Fitting a nanobody to a RidA family protein

How does a binder cover a surface where charged and greasy side chains sit next to each other? Nonpolar groups benefit from being buried, while charged ones need water or a polar partner. Our target, a RidA family protein from Paraburkholderia, poses this problem at a site of helices and neighboring strands, where glutamates lie beside isoleucine, proline and leucine.

The target sequence is: MEQSMRYSALGSLTSPKTKQRDNNPTIRPKLRWLMMSGNAHLLSSKRISTSIEEQSENVWRSTIDALEKAGMTVHDIVKVTQYLKLEEHIPLYSAIRDKYLEGAMPASTLLVVPHLDPSSRLVDVEIIAAKDDLEFSTKQ

The starting binder, a nanobody of 116 residues, is: QLQLVESGGGLVQAGGSLRLSCTASGSAIGMGWFRQGPGKEREFVAVIMSRSGSTYYVDSVKGRFTISRDNAKNTLYLQMNSLKSEDTAVYYCAALVPNAYGGLLWGKGTRVTVSS

Co-folded model of the target and the binder:
Amino acid sequence: MEQSMRYSALGSLTSPKTKQRDNNPTIRPKLRWLMMSGNAHLLSSKRISTSIEEQSENVWRSTIDALEKAGMTVHDIVKVTQYLKLEEHIPLYSAIRDKYLEGAMPASTLLVVPHLDPSSRLVDVEIIAAKDDLEFSTKQ
Amino acid sequence: QLQLVESGGGLVQAGGSLRLSCTASGSAIGMGWFRQGPGKEREFVAVIMSRSGSTYYVDSVKGRFTISRDNAKNTLYLQMNSLKSEDTAVYYCAALVPNAYGGLLWGKGTRVTVSS
């Protein structure tokens, strides 16, 4: 399905406060986008864990941190793309992901690939998130 | 619709053994066990992949637990030896099914209590 569901908008200003204090507020949606690669989790550690459990926890924790810094939650994720090196890691990884998603149901693609860079990497996650923000013209 | 039915839980003394079973009503790409102890989050225990037979275990059970599968019976087993009190949990069978939107299908769980 192709649709213009959302378009990017980063930051916007509401109507100026040149109006009287009793003016009705103006509410309009403001679409913001976040696109994040899996490389962000490498910045939090010099040593990459050999454990798929630790790598899966780290990549999702980093994803949550990035969402929070953008004023978003996991429920704003619209697409997740996941790359795993070993098929036997899929159930453990999926359980960790689902814990962090808290019932969110983004579009999901998961691939088993022969190599991730650097070679000690067992999992990589890429997300696209979008959020409609309400804007108000505040009185005063 | 794939269904998972666990059995084999119960009360066992520390140092003892128990064997869990999980029968699946259909095909799965891989099957495994998770557990949830009192006041804890659900954690991964072990998995076996259907085609390759590849396995993976959490470190805390390696050498004590063995996952296996009888493909003819569509049944997953977890042999648990040298049980410890920290193994007390509800054990859940889980299946990775084709076209399940990347998610896991869960059984209802079977309780294992390890008494000292």
């Amino acid at each position: 399905m192709e649709q213009s569901m959302r378009y990017s908008a980063l930051g916007s200003l509401t109507s100026p406060k040149t109006k009287q204090r009793d003016n009705n507020p103006t509410i309009r949606p403001k679409l913001r986008w976040l696109m994040m690669s899996g490389n962000a989790h490498l910045l939090s550690s010099k040593r990459i864990s050999t454990s798929i459990e630790e790598q899966s926890e780290n990549v999702w924790r980093s994803t949550i941190d990035a969402l929070e810094k953008a004023g978003m939650t996991v429920h704003d994720i619209v697409k997740v793309t996941q790359y795993l090196k070993l098929e036997e890691h899929i159930p453990l990884y999926s359980a960790i992901r689902d814990k962090y998603l808290e019932g969110a149901m983004p579009a999901s693609t998961l691939l088993v690939v022969p190599h991730l860079d650097p070679s000690s990497r067992l999992v990589d996650v890429e997300i696209i998130a979008a959020k409609d923000d309400l804007e108000f013209s505040t009185k005063q | 619709q794939l269904q998972l039915v666990e059995s084999g839980g119960g009360l066992v003394q520390a140092g003892g053994s128990l064997r869990l079973s999980c029968t699946a009503s259909g095909s799965a790409i891989g099957m495994g066990w998770f557990r949830q102890g009192p006041g804890k989050e659900r954690e991964f225990v072990a998995v076996i992949m259907s085609r390759s037979g590849s396995t993976y275990y959490v470190d805390s059970v390696k050498g004590r637990f063995t996952i296996s599968r009888d493909n003819a019976k569509n049944t997953l087993y977890l042999q648990m030896n040298s049980l410890k009190s920290e193994d007390t949990a509800v054990y859940y069978c889980a299946a990775l099914v084709p076209n399940a939107y990347g998610g896991l299908l869960w059984g209802k769980g079977t309780r294992v209590t390890v008494s000292s």

Nothing here is measured in a lab: structures and outcomes alike are computed predictions. Residues are numbered sequentially along each chain, with no antibody numbering scheme.

At the start, the binder's Phe34, Phe44, Val47, Met49, Tyr56, Leu96 and Leu104 lie along the target's helical stretch from Glu87 to Ala95. Binder Ser52 hydrogen-bonds to target Glu87, the backbone of binder Gly102 bonds to target Arg97, and binder Glu41 forms a salt bridge with target Lys99. Each step makes one or two replacements in the current lead, the best design so far, and is ranked against it.

Step 1. We begin with V47I and M49F. The binder's Val47 rests on target Glu88 and Pro91, and its Met49 on target Glu87 and Glu88. The prediction flags the pair for a possible large loss of affinity. The variant cannot be placed reliably on the target, so we have no new contacts to read. Both side chains grow and may crowd the helix, but we cannot separate their effects. The starting design stays.

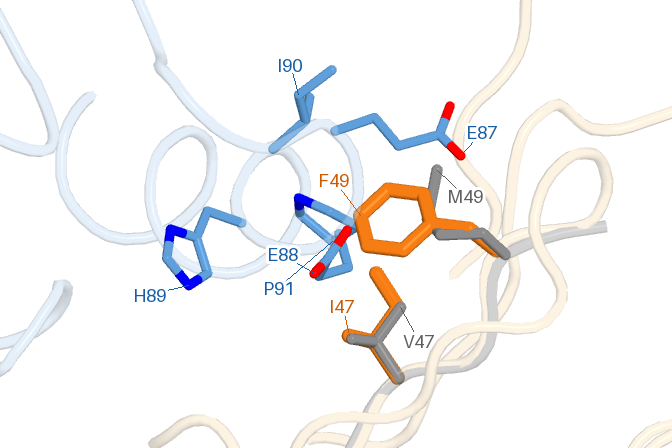
V47I and M49F laid onto the earlier pose near target Glu87, Glu88 and Pro91, with old side chains gray, new ones orange and target residues blue. Throughout, dashed lines are the polar contacts of just the one model drawn; the discussion ignores those that don't recur across predictions.

Step 2. Next, M49I comes with L105Y. Binder Met49 lies against the two target glutamates, while binder Leu105 has no consistent partner. In silico, these replacements should lower affinity sharply. No dependable binding pose emerges, and neither is kept. Position 49 is the likelier cause because it touches the target, though this pair cannot establish that.

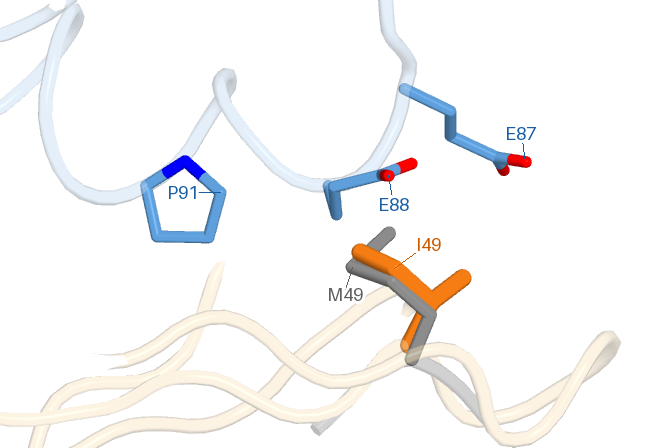
M49I beside target Glu87, Glu88 and Pro91.

Step 3. Now M49I stands alone, changing only the side chain over target Glu87 and Glu88. Once it is introduced, the nanobody is predicted to become a much weaker binder, again with uncertain placement, so we keep methionine. Its flexible, unbranched chain can probably follow the carbon stems of the glutamates while leaving their charges in water. Isoleucine is also nonpolar, but it is shorter and branches next to the backbone.

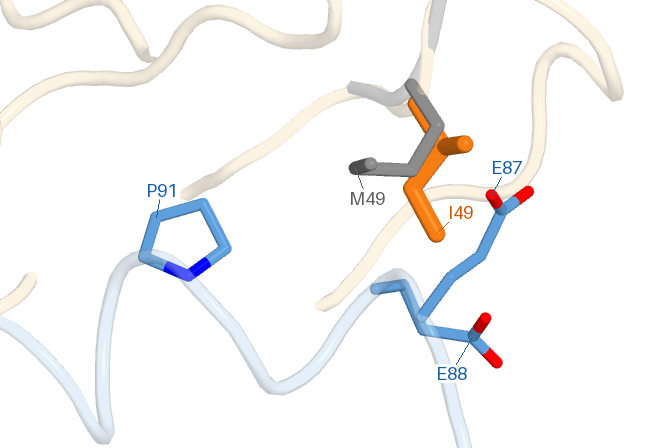
M49I laid onto the earlier pose, with target Glu87, Glu88 and Pro91.

Step 4. N99Y changes an asparagine in the binder's third hypervariable loop, CDR3, that makes no regular contact with the target. The modeled complex suggests that it tightens binding, and this variant becomes the current lead. Tyr99 has no steady partner either. Elsewhere, however, binder Leu96 now reaches target Pro91, and the backbone of binder Gly102 gains a hydrogen bond to target Ser94. The benefit may be indirect, through the way the loop settles.

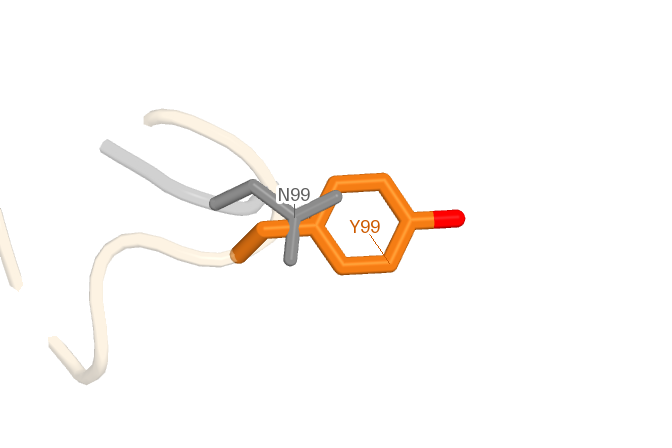
N99Y, with no target residue near enough to draw.

Step 5. Y101F and L104Y both alter that loop. In the current lead, Tyr101 lies on the target's strand residues Ser108 and Thr109, and Leu104 sits against the target's helical Pro91, Ser94 and Ala95. The computed flag is a possible large drop in affinity. With no trustworthy pose, we cannot tell whether the fault lies in removing a hydroxyl at 101 or in pressing a larger, more polar ring against the helix at 104. Both are dropped.

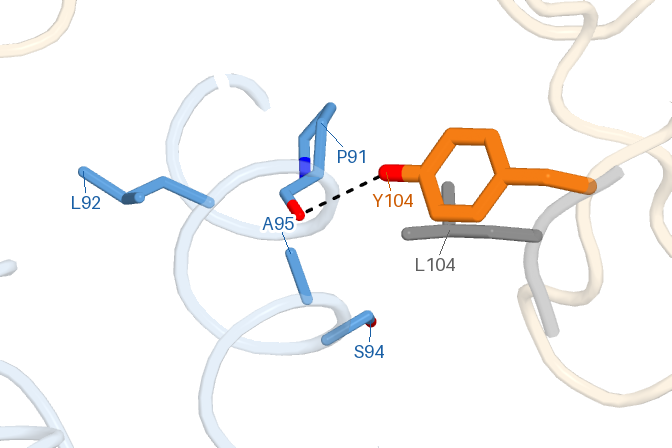
L104Y beside target Pro91, Leu92, Ser94 and Ala95.

Step 6. Y101T puts a small polar side chain in place of the ring that covers target Ser108 and Thr109. In silico, it should lower affinity, so the current lead is unchanged. Thr101 only grazes target Met105, Pro106 and Ser108. Binder Leu96 also loses target Pro91, and binder Trp106 loses target Ala95. In this version of the loop, threonine seems too short to stand in for the ring.

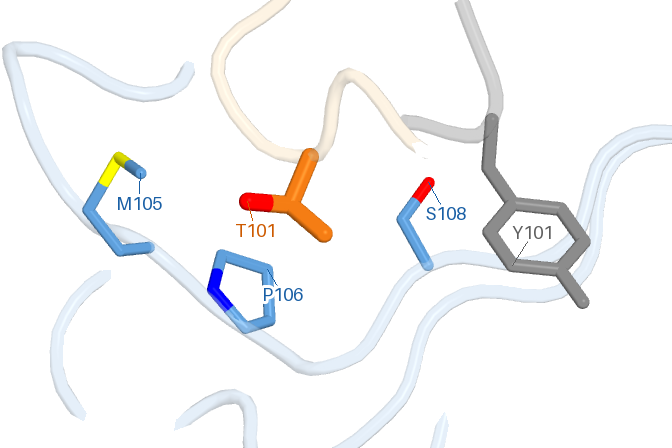
Y101T with the old binder laid onto the new pose, near target Met105, Pro106 and Ser108.

Step 7. Here Y101T joins L104Y, altering both the contact with the target's Ser108 and Thr109 and the one with its Pro91, Ser94 and Ala95. With these in place, the nanobody is expected to bind far more weakly. It finds no convincing pose and is set aside. The loss exceeds that of Y101T alone, which suggests that tyrosine at 104 adds a cost of its own.

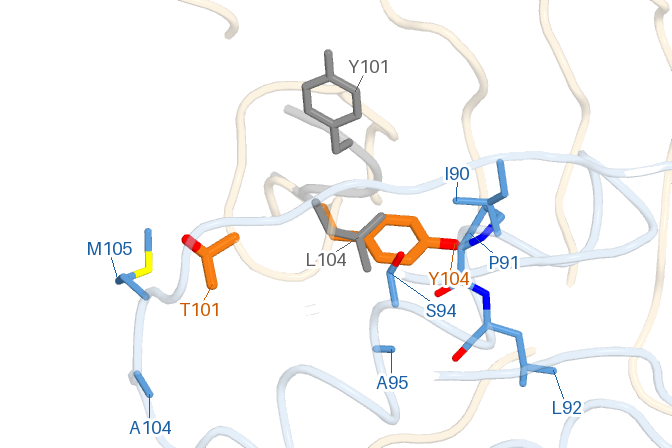
Y101T and L104Y laid onto the earlier pose, near target Pro91, Ser94, Ala95 and Met105.

Step 8. V47I and L104F enlarge two binder residues that share target Pro91, with Val47 also touching target Glu88, and Leu104 target Ser94 and Ala95. The modeling suggests much looser binding than for the current lead. The arrangement of the complex is unresolved, and neither replacement is kept. There may be little spare room around the proline, although neither change is tested alone.

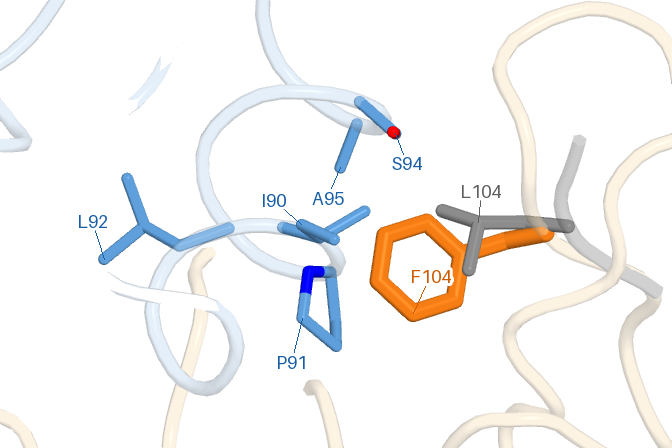
L104F laid onto the earlier pose, near target Pro91, Ser94 and Ala95.

Step 9. M49I returns, now in the binder carrying Tyr99, where Met49 still lies along target Glu87 and Glu88. The prediction flags a possible steep loss of affinity and gives no reliable pose. The altered loop apparently cannot make up for a poorly shaped side chain at 49, and methionine stays.

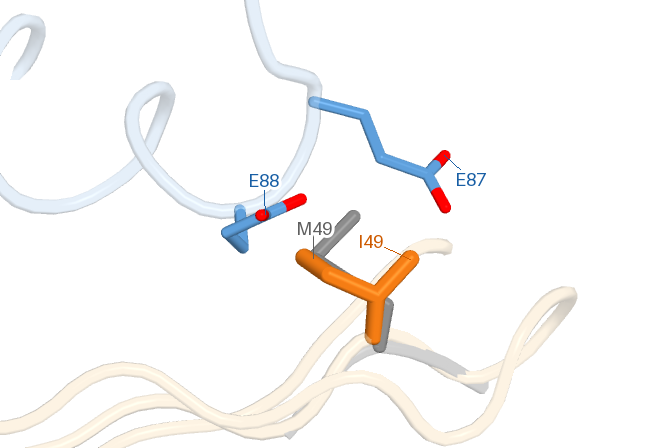
M49I laid onto the earlier pose, beside target Glu87 and Glu88.

Step 10. Consider Y56N with G102S. Binder Tyr56 spans target Ile52, Glu88 and His89, while binder Gly102 bonds through its backbone to target Ser94 and Arg97. In silico, the pair should greatly reduce affinity, and we discard it. No new contacts can be assigned. Asparagine gives up a broad aromatic surface, and serine may restrict a backbone shape that glycine allows, so either could be responsible.

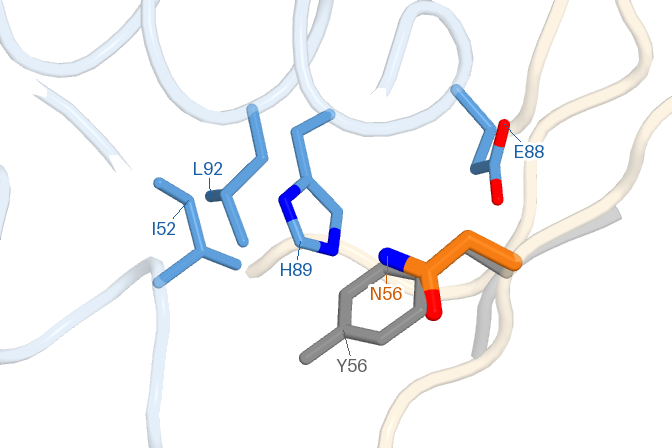
Y56N among target Ile52, Glu88, His89 and Leu92.

Step 11. L96F and L104M replace two binder leucines, the first on target Ile90 and Pro91, the second on target Pro91, Ser94 and Ala95. Once they are introduced, the predicted binding becomes far weaker, with no settled pose, and both leucines stay. All these side chains are nonpolar, so the trouble is probably shape, at one position or both.

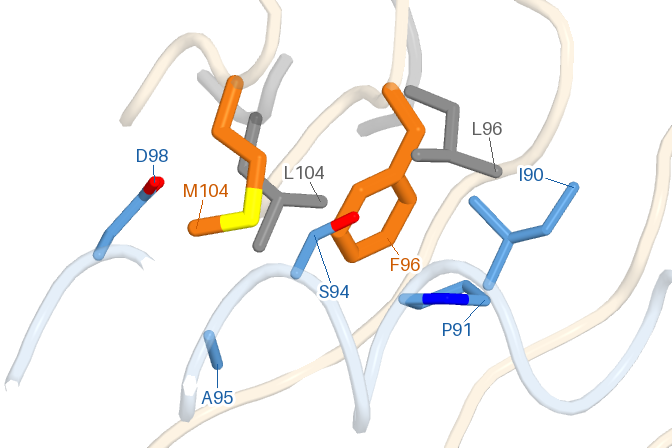
L96F and L104M near target Ile90, Pro91, Ser94 and Ala95.

Step 12. V47Y puts an aromatic ring where the binder's valine meets target Glu88 and Pro91. Modeling suggests that it loosens binding severely, so the current lead holds. The variant cannot be positioned with confidence. A snug space suited to valine would explain this, and would also fit both earlier pairs containing V47I.

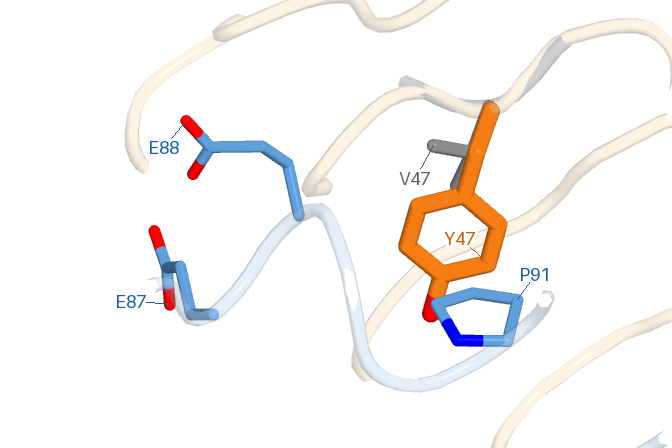
V47Y laid onto the earlier pose, with target Glu87, Glu88 and Pro91.

Step 13. I29Y, in the binder's first hypervariable loop, comes with P98D in CDR3. Neither old residue touches the target consistently. The computed flag is a possible affinity gain, and both pass into the current lead. The new residues make no steady contact either, but others rearrange. Binder Met49 reaches target Pro91, and binder Tyr99 meets target Ile90 and forms a backbone hydrogen bond to target Arg97. Meanwhile, binder Tyr101 leaves target Ser108, and binder Gly102 loses its bonds to target Ser94 and Arg97. Removing proline may free the loop, but the credit belongs to the pair.

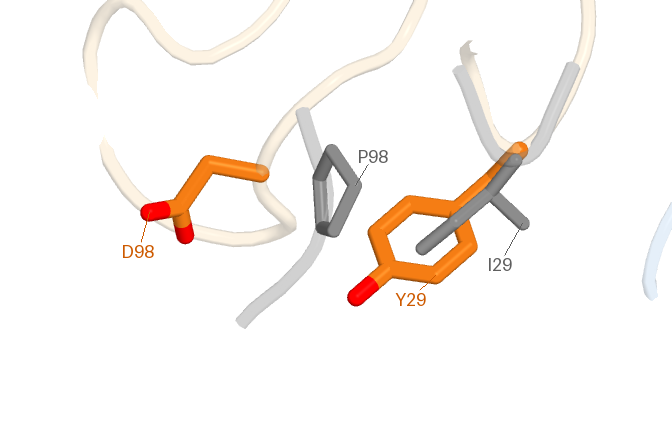
I29Y and P98D, with no target residue near enough to draw.

Step 14. We revisit Y101T in this new setting, where binder Tyr101 lies against target Asp98, Leu101, Gly103 and Met105 and hydrogen-bonds to the backbone of that glycine. In silico, the replacement should raise affinity, and it is carried forward. The pose shifts, with Thr101 touching target Ser108 and making a backbone hydrogen bond to target Arg97. Binder Ala100 pairs backbone to backbone with target Leu110. Binder Tyr99 trades its contacts with target Arg97 and Leu110 for a hydrogen bond to Glu87 and packing on Val112, while binder Met49 leaves target Pro91. The same replacement ranks worse in step 6, so a small residue here probably helps only when the rearranged loop can settle against the strand.

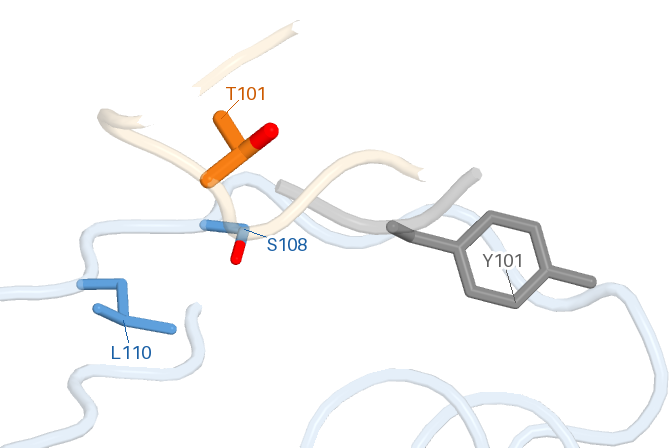
Y101T with the old binder laid onto the new pose, near target Ser108 and Leu110.

Step 15. L96S exchanges the binder leucine on target Ile90 for a small polar residue. With it, the nanobody is predicted to become a much weaker binder, and leucine is retained. Ser96 merely brushes target Pro91, and binder Tyr99 loses its hydrogen bond to target Glu87. Leucine likely both covers a nonpolar patch and supports the loop beside it.

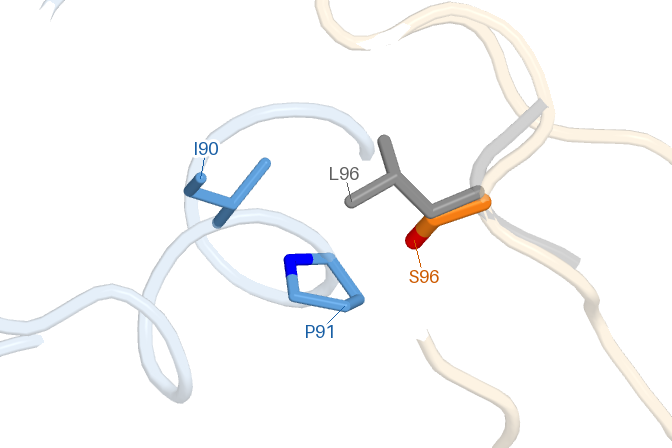
L96S beside target Ile90 and Pro91.

The best design overall comes from step 14 and carries I29Y, P98D, N99Y and Y101T. It ranks far above the start in predicted binding, and its interface is modeled with confidence.

Its sequence is: QLQLVESGGGLVQAGGSLRLSCTASGSAYGMGWFRQGPGKEREFVAVIMSRSGSTYYVDSVKGRFTISRDNAKNTLYLQMNSLKSEDTAVYYCAALVDYATGGLLWGKGTRVTVSS

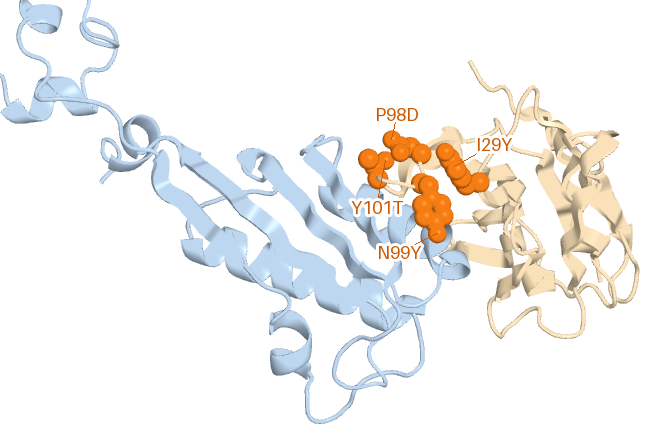
The whole final complex, with the target pale blue, the binder pale orange and the side chains that differ from the start as orange spheres.

So what does this target want? Along its helix, the predictions favor closely fitted nonpolar side chains on the binder: a small valine at 47, a flexible methionine at 49 and leucine at 96. Leu104, Tyr56 and Gly102 also look worth keeping, though they are changed only in pairs. Polar links from binder Ser52 to target Glu87 and from binder Glu41 to target Lys99 accompany this packing, but are never tested.

Toward the target's strand, the predictions favor tyrosine at binder position 99 and, with Tyr29 and Asp98 present, a small threonine at 101, in a loop whose backbone bonds to target Leu110. They argue against extra bulk at 47 or 104, branching next to the backbone at 49, and a small polar residue at 96. They also argue against shrinking 101 without the changes that accompany it here.